Client: My target is the TY-Chap C-terminal domain-containing protein from Gordonia, possibly just one domain of it: MTTLSSRDIGDACRGDRLPALINLCVDELLELTELADEALAADRIEEYLMYTQEVSAWRDTAQLLRLMSADGSLHAPGRSGAA

My starting antibody Fv is: VH: EVQLVESGGGLVQPGGSLRLSCAASGFTFNKYTMNWVRQAPGKGLEWVGEIKRKSKGGTTHYAESVKGRFTISRDDSKNSLYLQMNSLKTEDTAVYYCARIVPFPPPGLPGLDYSDPWGQGTTVTVSS VL: DIVMTQTPLSLSVTPGQPASISCKSSQSLLRKSGRQSLNWVLQKPGQSPQRLIYEASNRSSGVPDRFSGSGSGTDFTLKISRVEAEDVGVYYCMQYYSLLTFGQGTKLEIK

In silico complex, binder last:
Amino acid sequence: MTTLSSRDIGDACRGDRLPALINLCVDELLELTELADEALAADRIEEYLMYTQEVSAWRDTAQLLRLMSADGSLHAPGRSGAA
Amino acid sequence: EVQLVESGGGLVQPGGSLRLSCAASGFTFNKYTMNWVRQAPGKGLEWVGEIKRKSKGGTTHYAESVKGRFTISRDDSKNSLYLQMNSLKTEDTAVYYCARIVPFPPPGLPGLDYSDPWGQGTTVTVSS
Amino acid sequence: DIVMTQTPLSLSVTPGQPASISCKSSQSLLRKSGRQSLNWVLQKPGQSPQRLIYEASNRSSGVPDRFSGSGSGTDFTLKISRVEAEDVGVYYCMQYYSLLTFGQGTKLEIK
């Protein structure tokens, strides 16, 4: 799992469920970080690299959602302050 | 918000049994390894055991001091963690905490409360 | 089992002065990934434990920058640059390389 679902993205853009969606991102990156560590310990380098790339993607998503939550501009009806 | 609430503590005689519960809320319980940690009066923290998350087969590990006497279980449908304590000894007297302790905490995202949460504890007293 | 040894076990500090706590493990806590499997945990009087430092050197969210962790492998140090009254409590190092083990704890008091 490398990205939020279409429904989750829609909710995030409306400012809906942002704390829960941030938690989902954190849950995913924590699990992927553990899988990356296990893969490296087992010398499964391709899996390790894949998992670390996924961790980076989920971290970026979590950071974006956190910035959206702090800004609050995505709650404004009919208007986007962030493109 | 993440909450862990222990219950089921009490007074029990040596050789007795007691079952502790931990109610979890505010996070996806089945995605986390859960831990029991205890603290005897005036003493330090002692890890009791863990139960791995569902994706890791829900396997358990125990400290040597409790192995064979204590059993950890979980019910993911009820967001609940359990500690069955049998053949209790006076040295098992402690405050028992449930804790979500993760080896890979979230990246430093300001304003996120994804620390390793601990409950407030439940007291077990083993005394004749 | 990995044994964690803390020194000192008790520390009395004048407010505003630095404090340093050592933790040694019986084996290396360094993972292949380069991550150190060592946390520092504080239990304030009457409270549940809270994590201060993870992976040897990273401050948890909300932890003041006067707290710093360092070390690698088997030798780790927690430093408080200027002790404040709110810092009193018992500090534990905790390894999570294999299962979990706590050090004995270091009680920090104000002189």
């Amino acid at each position: 799992m490398t990205t939020l679902s279409s429904r989750d993205i829609g909710d995030a853009c409306r400012g809906d469920r942002l704390p829960a969606l941030i938690n989902l991102c954190v849950d995913e990156l924590l699990e992927l970080t553990e899988l990356a560590d296990e893969a490296l310990a087992a010398d499964r380098i391709e899996e390790y690299l894949m998992y670390t790339q996924e961790v980076s993607a989920w971290r970026d998503t979590a950071q974006l959602l956190r910035l959206m939550s702090a800004d609050g501009s995505l709650h404004a009806p009919g208007r986007s302050g962030a493109a | 918000e993440v909450q862990l609430v222990e219950s089921g503590g009490g007074l029990v005689q040596p050789g007795g049994s007691l079952r502790l519960s931990c109610a979890a809320s505010g996070f996806t319980f089945n995605k986390y390894t859960m831990n029991w940690v205890r603290q005897a009066p005036g003493k330090g923290l002692e890890w009791v055991g863990e139960i791995k998350r569902k994706s890791k087969g829900g396997t358990t590990h125990y400290a040597e001091s409790v192995k064979g006497r204590f059993t950890i279980s979980r019910d993911d449908s009820k967001n609940s963690l359990y500690l069955q304590m049998n053949s209790l000894k006076t040295e098992d007297t402690a405050v028992y905490y449930c804790a979500r302790i993760v080896p890979f905490p979230p990246p430093g995202l300001p304003g996120l409360d994804y620390s390793d949460p601990w409950g407030q504890g439940t007291t077990v007293t083993v005394s004749s | 089992d990995i044994v964690m040894t803390q020194t000192p076990l008790s520390l009395s500090v004048t407010p505003g002065q630095p404090a340093s706590i050592s933790c040694k493990s019986s084996q290396s806590l360094l993972r292949k990934s380069g991550r150190q499997s060592l946390n520092w945990v504080l239990q304030k009087p009457g409270q549940s434990p809270q994590r201060l430092i993870y992976e040897a050197s990273n401050r948890s969210s909300g932890v003041p920058d006067r707290f710093s962790g360092s070390g690698s492998g088997t030798d780790f140090t927690l430093k408080i640059s200027r002790v404040e009254a709110e810092d009193v409590g018992v500090y534990y190092c905790m390894q999570y390389y294999s299962l979990l083990t706590f050090g004995q704890g270091t009680k920090l008091e104000i002189k």

Consultant: Every structure and effect I describe comes from a computed prediction of the interface, not from a measurement.

Client: Numbering each chain sequentially, would ordering glutamate in place of VL Lys32 give me a better binder?

Consultant: No, a far worse one is predicted. This CDR-L1 lysine rests against the target's Leu40 and Ala41 and forms a salt bridge with Asp43. With glutamate, the complex cannot be placed reliably, so repulsion from Asp43 is only a plausible explanation.

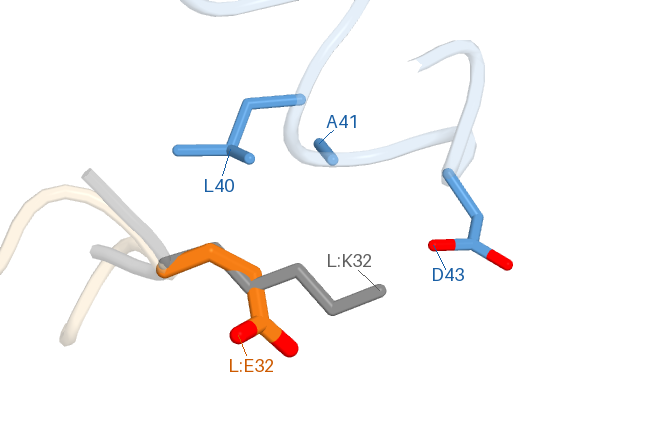
Glutamate in place of VL Lys32, with the old side chain gray, the new one orange, and target Leu40, Ala41 and Asp43 blue. Dashes in these pictures mark polar contacts in a single prediction; the discussion ignores those that don't recur across predictions.

Client: Tell me whether histidine in place of VH Lys31 affects binding.

Consultant: It seems to: predicted binding weakens. Histidine keeps this CDR-H1 position against the target's Asp27 but loses the salt bridge to Glu28. Being mostly uncharged at neutral pH, it probably suits this acidic helix less well.

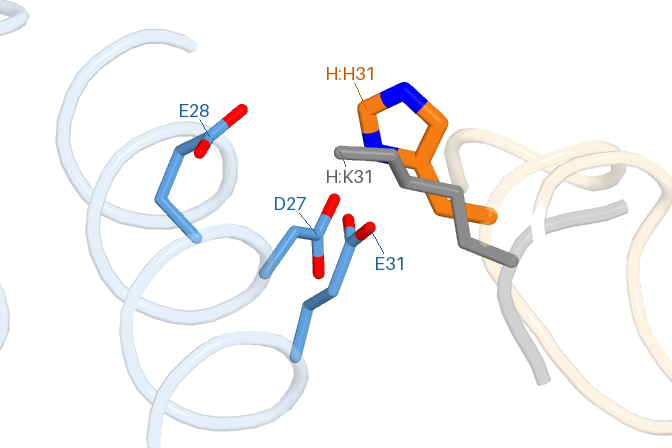
Histidine in place of VH Lys31, with target Asp27, Glu28 and Glu31.

Client: Does asparagine in place of VH Pro106 improve or worsen binding?

Consultant: It improves predicted binding greatly, and this design becomes the parent for the next round. The CDR-H3 proline lies against the target's Val26 and Leu30, whereas asparagine has no lasting contact. Nearby, though, VH Pro103 now meets target Glu34, the VH Pro107 backbone hydrogen-bonds to target Arg59, and VH Tyr114 hydrogen-bonds to target Asp27. VH Leu112 leaves target Arg66, and VL Ser33 loses its hydrogen bond to target Asp37. I infer that asparagine lets the loop settle into a better overall shape.

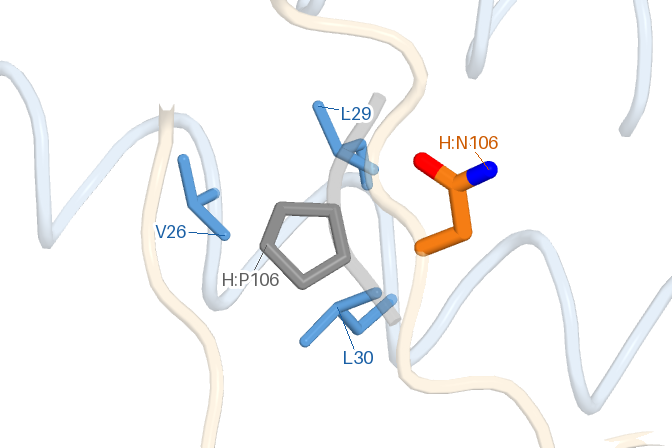
Asparagine in place of VH Pro106, with target Val26, Leu29 and Leu30.

Client: Would tyrosine in place of VH Phe104 give me a better binder than I have now?

Consultant: No, it is predicted to be worse. Both rings lie along the target's Thr33, Glu34 and Asp37. Tyrosine adds a hydrogen bond to Asp37, as does VL Ser33, so the contacts don't explain the decline.

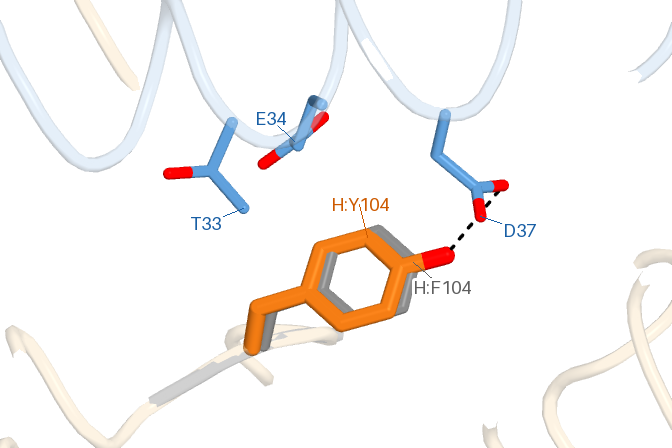
Tyrosine in place of VH Phe104, with target Thr33, Glu34 and Asp37.

Client: Tell me whether alanine in place of VH Gly108 makes a difference.

Consultant: It seems to: modelled binding weakens. Glycine only grazes the target's Arg59, while alanine sits against it and VL Ser33 regains its hydrogen bond to target Asp37. Those gains may be outweighed if CDR-H3 needs a backbone bend that glycine adopts more easily.

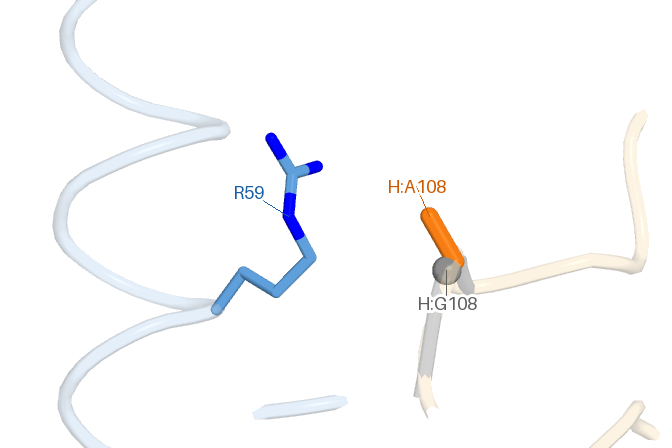
Alanine in place of VH Gly108, with target Arg59.

Client: Can you tell me whether lysine in place of VL Ser33 improves or worsens binding?

Consultant: It worsens predicted binding sharply. Serine just brushes the target's Asp37 and Leu40. Lysine reaches target Leu40 and Tyr48, and VL Lys32 gains a hydrogen bond to the Leu40 backbone. The new lysine finds no salt bridge, so perhaps its length and charge are costly beside those largely nonpolar residues.

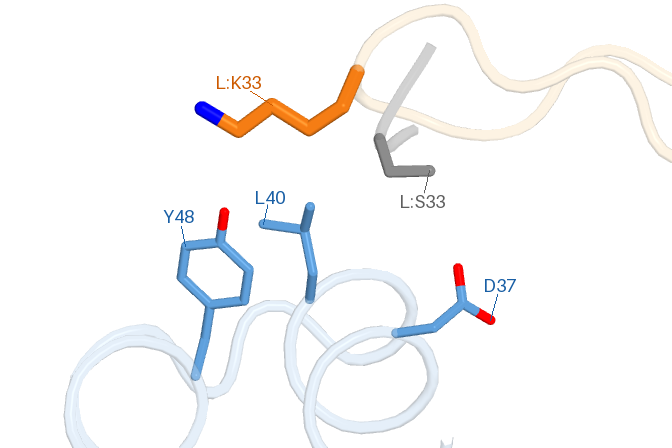
Lysine in place of VL Ser33, with target Asp37, Leu40 and Tyr48.

Client: Would ordering aspartate in place of VL Arg31 get me a better binder?

Consultant: No, expect a far worse one. Arginine lies against the target's Asp37 and forms a salt bridge with it. Aspartate puts a negative charge there instead, probably turning attraction into repulsion. A new contact between VH Lys31 and target Glu31 doesn't compensate.

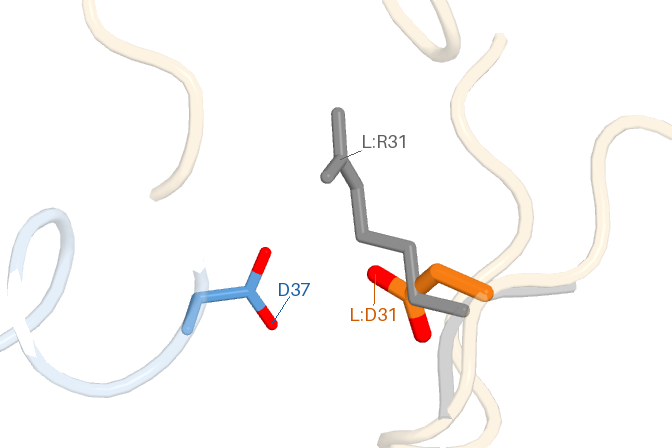
Aspartate in place of VL Arg31, with target Asp37.

Client: Does leucine in place of VH Tyr114 affect how the Fv binds?

Consultant: It seems to: predicted binding improves, making this the new parent. The CDR-H3 tyrosine touches the target's Val26 and Leu30 and hydrogen-bonds to Asp27. Leucine keeps only the Leu30 contact, but VH Leu112 returns to target Arg66. A smaller nonpolar side chain may let the loop seat better, even at the cost of a hydrogen bond.

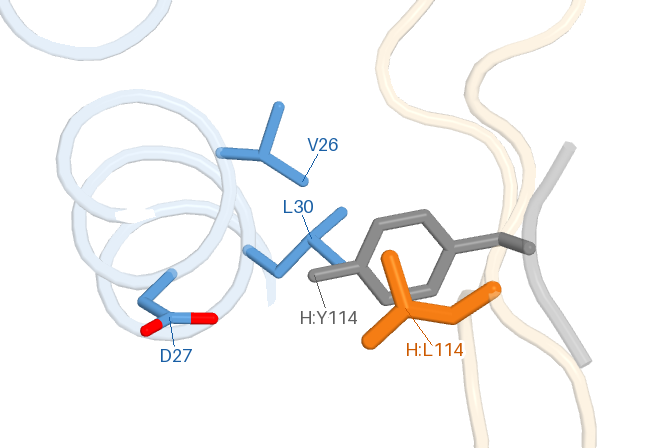
Leucine in place of VH Tyr114, with target Val26, Asp27 and Leu30.

Client: Does threonine in place of VL Ser33 help or hurt?

Consultant: Neither; it looks neutral in the prediction, so serine stays. Both skim the target's Asp37 and Leu40, and threonine also brushes Tyr48. This position seems to tolerate a small, uncharged replacement much better than lysine.

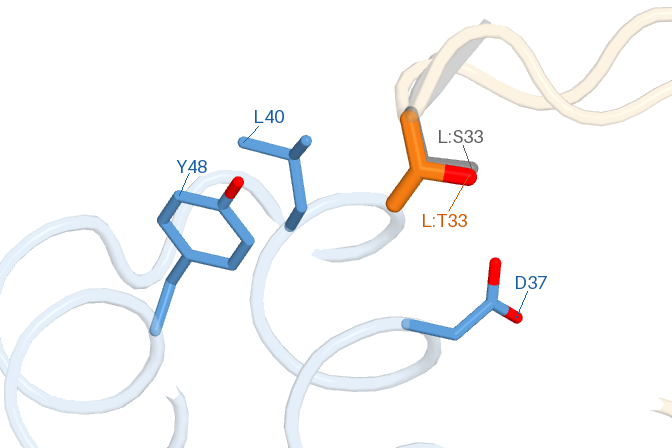
Threonine in place of VL Ser33, with target Asp37, Leu40 and Tyr48.

Client: Would valine in place of VH Leu114 give me a better binder?

Consultant: No, an equivalent one is predicted, and leucine stays. Either side chain meets the target's Leu30, which may be all this position needs. Elsewhere, VH Leu109 gains contact with target Ala62 and Arg66, while VH Pro107 loses target Val26.

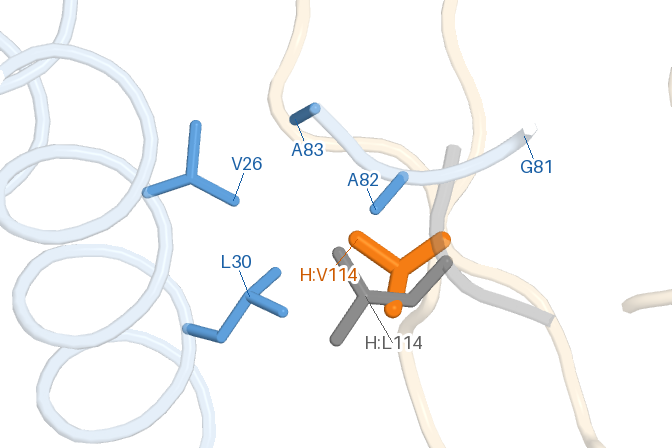
Valine in place of VH Leu114, with target residues including Val26 and Leu30.

Client: Tell me whether isoleucine in place of VH Leu112 affects binding.

Consultant: It doesn't appear to in the prediction, so the parent stands. Both isomers rest against the target's Arg66, presumably offering similar nonpolar surface. VH Leu109 again picks up target Ala62 and Arg66 without evident benefit.

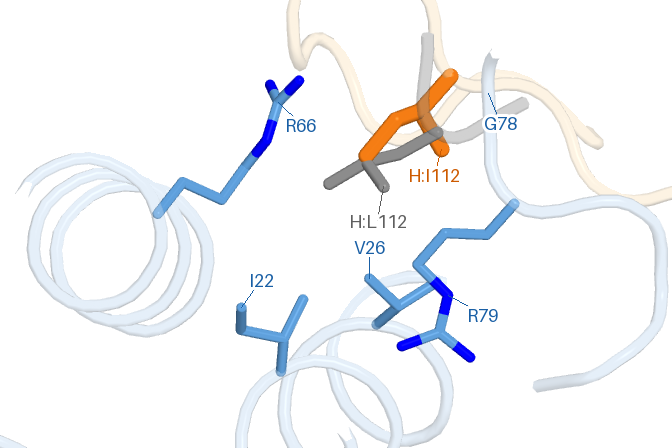
Isoleucine in place of VH Leu112, with target residues including Ile22, Val26 and Arg66.

Client: Does valine in place of VH Asn106 improve or worsen binding?

Consultant: It makes computed binding much worse. Asparagine hardly reaches the target's Leu30, whereas valine settles against it, as does VH Tyr32. However, packing is lost between VH Pro103 and target Glu34, VH Pro107 and target Val26, and VL Arg31 and target Asp37. Proline and valine both engage Leu30 and both fare poorly, suggesting that nonpolar contact from here pulls the loop out of its preferred fit.

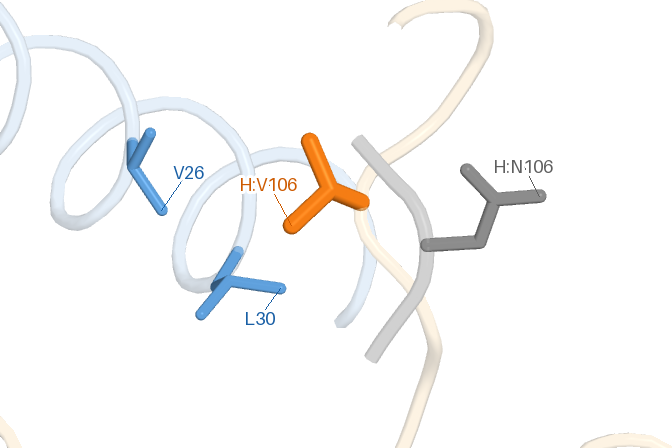
Valine in place of VH Asn106, with target Val26 and Leu30.

Client: Would ordering valine in place of VH Thr28 improve on the parent?

Consultant: No, predicted binding is about the same, so threonine stays. Valine has a similar shape but no hydroxyl, and the hydrogen bond to the target's Asp27 gives way to a faint touch. That bond appears dispensable.

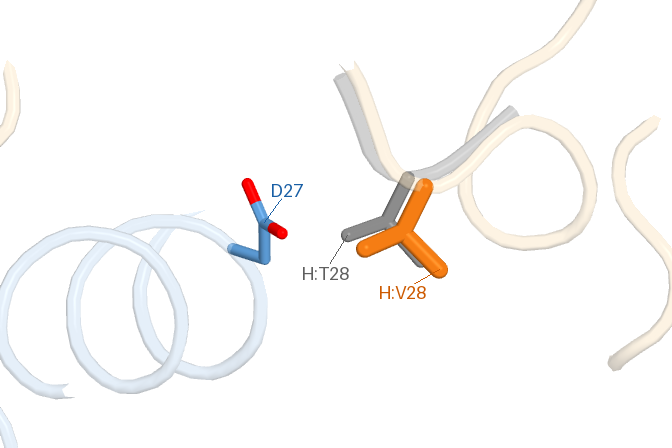
Valine in place of VH Thr28, with target Asp27.

Client: Tell me whether phenylalanine in place of VH Tyr32 changes binding.

Consultant: It seems to: predicted binding weakens. The CDR-H1 ring still leans on the target's Asp27, but the hydrogen bond disappears with the hydroxyl. Unlike the bond from VH Thr28, this one seems to matter.

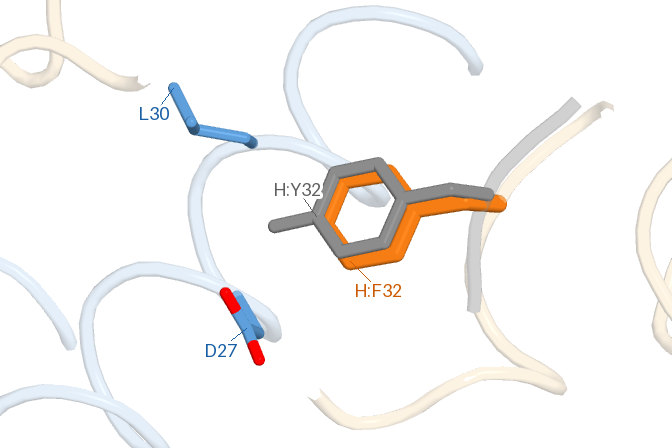
Phenylalanine in place of VH Tyr32, with target Asp27 and Leu30.

Client: Can you tell me whether arginine in place of VH Tyr32 improves or worsens binding?

Consultant: It worsens modelled binding. Arginine abandons the target's Asp27 for a salt bridge with Glu34. VH Thr28 and Lys31 make new contacts with Asp27, while VH Leu112 comes away from target Arg66. The added charge apparently cannot replace tyrosine's hold on Asp27.

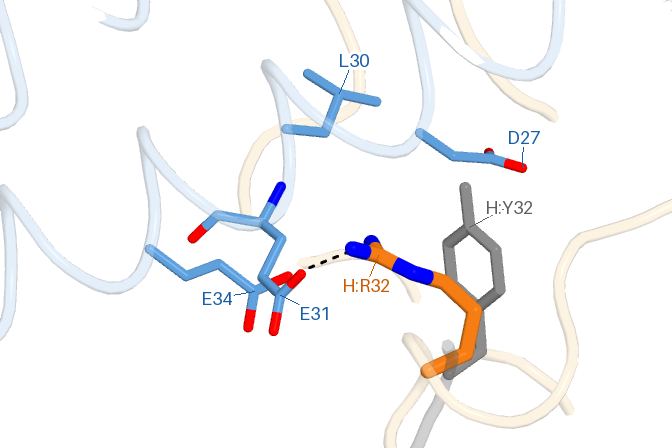
Arginine in place of VH Tyr32, with target Asp27, Leu30, Glu31 and Glu34.

Client: Which design comes out best overall?

Consultant: The one carrying two swaps, asparagine in place of VH Pro106 and leucine in place of VH Tyr114. It is predicted to bind far better than the start, with a confidently modelled interface. Its sequence is: VH: EVQLVESGGGLVQPGGSLRLSCAASGFTFNKYTMNWVRQAPGKGLEWVGEIKRKSKGGTTHYAESVKGRFTISRDDSKNSLYLQMNSLKTEDTAVYYCARIVPFPNPGLPGLDLSDPWGQGTTVTVSS VL: DIVMTQTPLSLSVTPGQPASISCKSSQSLLRKSGRQSLNWVLQKPGQSPQRLIYEASNRSSGVPDRFSGSGSGTDFTLKISRVEAEDVGVYYCMQYYSLLTFGQGTKLEIK

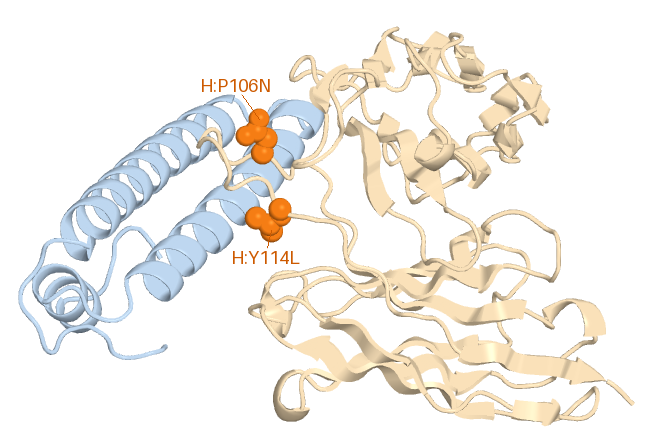
The whole final complex, with the target pale blue, the binder pale orange, and the changed side chains, VH Asn106 and Leu114, as orange spheres.

Client: What does this target want from a binder?

Consultant: The predictions favor positive charges paired with its acidic residues: VL Arg31 with target Asp37, VL Lys32 with target Asp43, and VH Lys31 with target Glu28 and Glu31. VH Arg53 and Lys56 also pair with target Glu34 and Glu38, respectively, though no round tests them. Among the aromatics, the preference is for tyrosine at VH 32, hydrogen-bonded to target Asp27, and phenylalanine at VH 104, lying along the helix.

In CDR-H3, they favor Asn106 and Gly108, probably for a loop shape that lets the VH Pro107 and Pro110 backbones hydrogen-bond to target Arg59 and Arg66. Aliphatic side chains suit VH 112 (leucine or isoleucine) against target Arg66 and VH 114 (leucine or valine) against target Leu30. VH 28 accepts threonine or valine, and VL 33 serine or threonine.

They argue most strongly against acidic residues at VL 31 or 32, lysine at VL 33, and proline or valine at VH 106. They also discourage choosing a swap just because it adds a contact, since several that do are predicted to bind worse.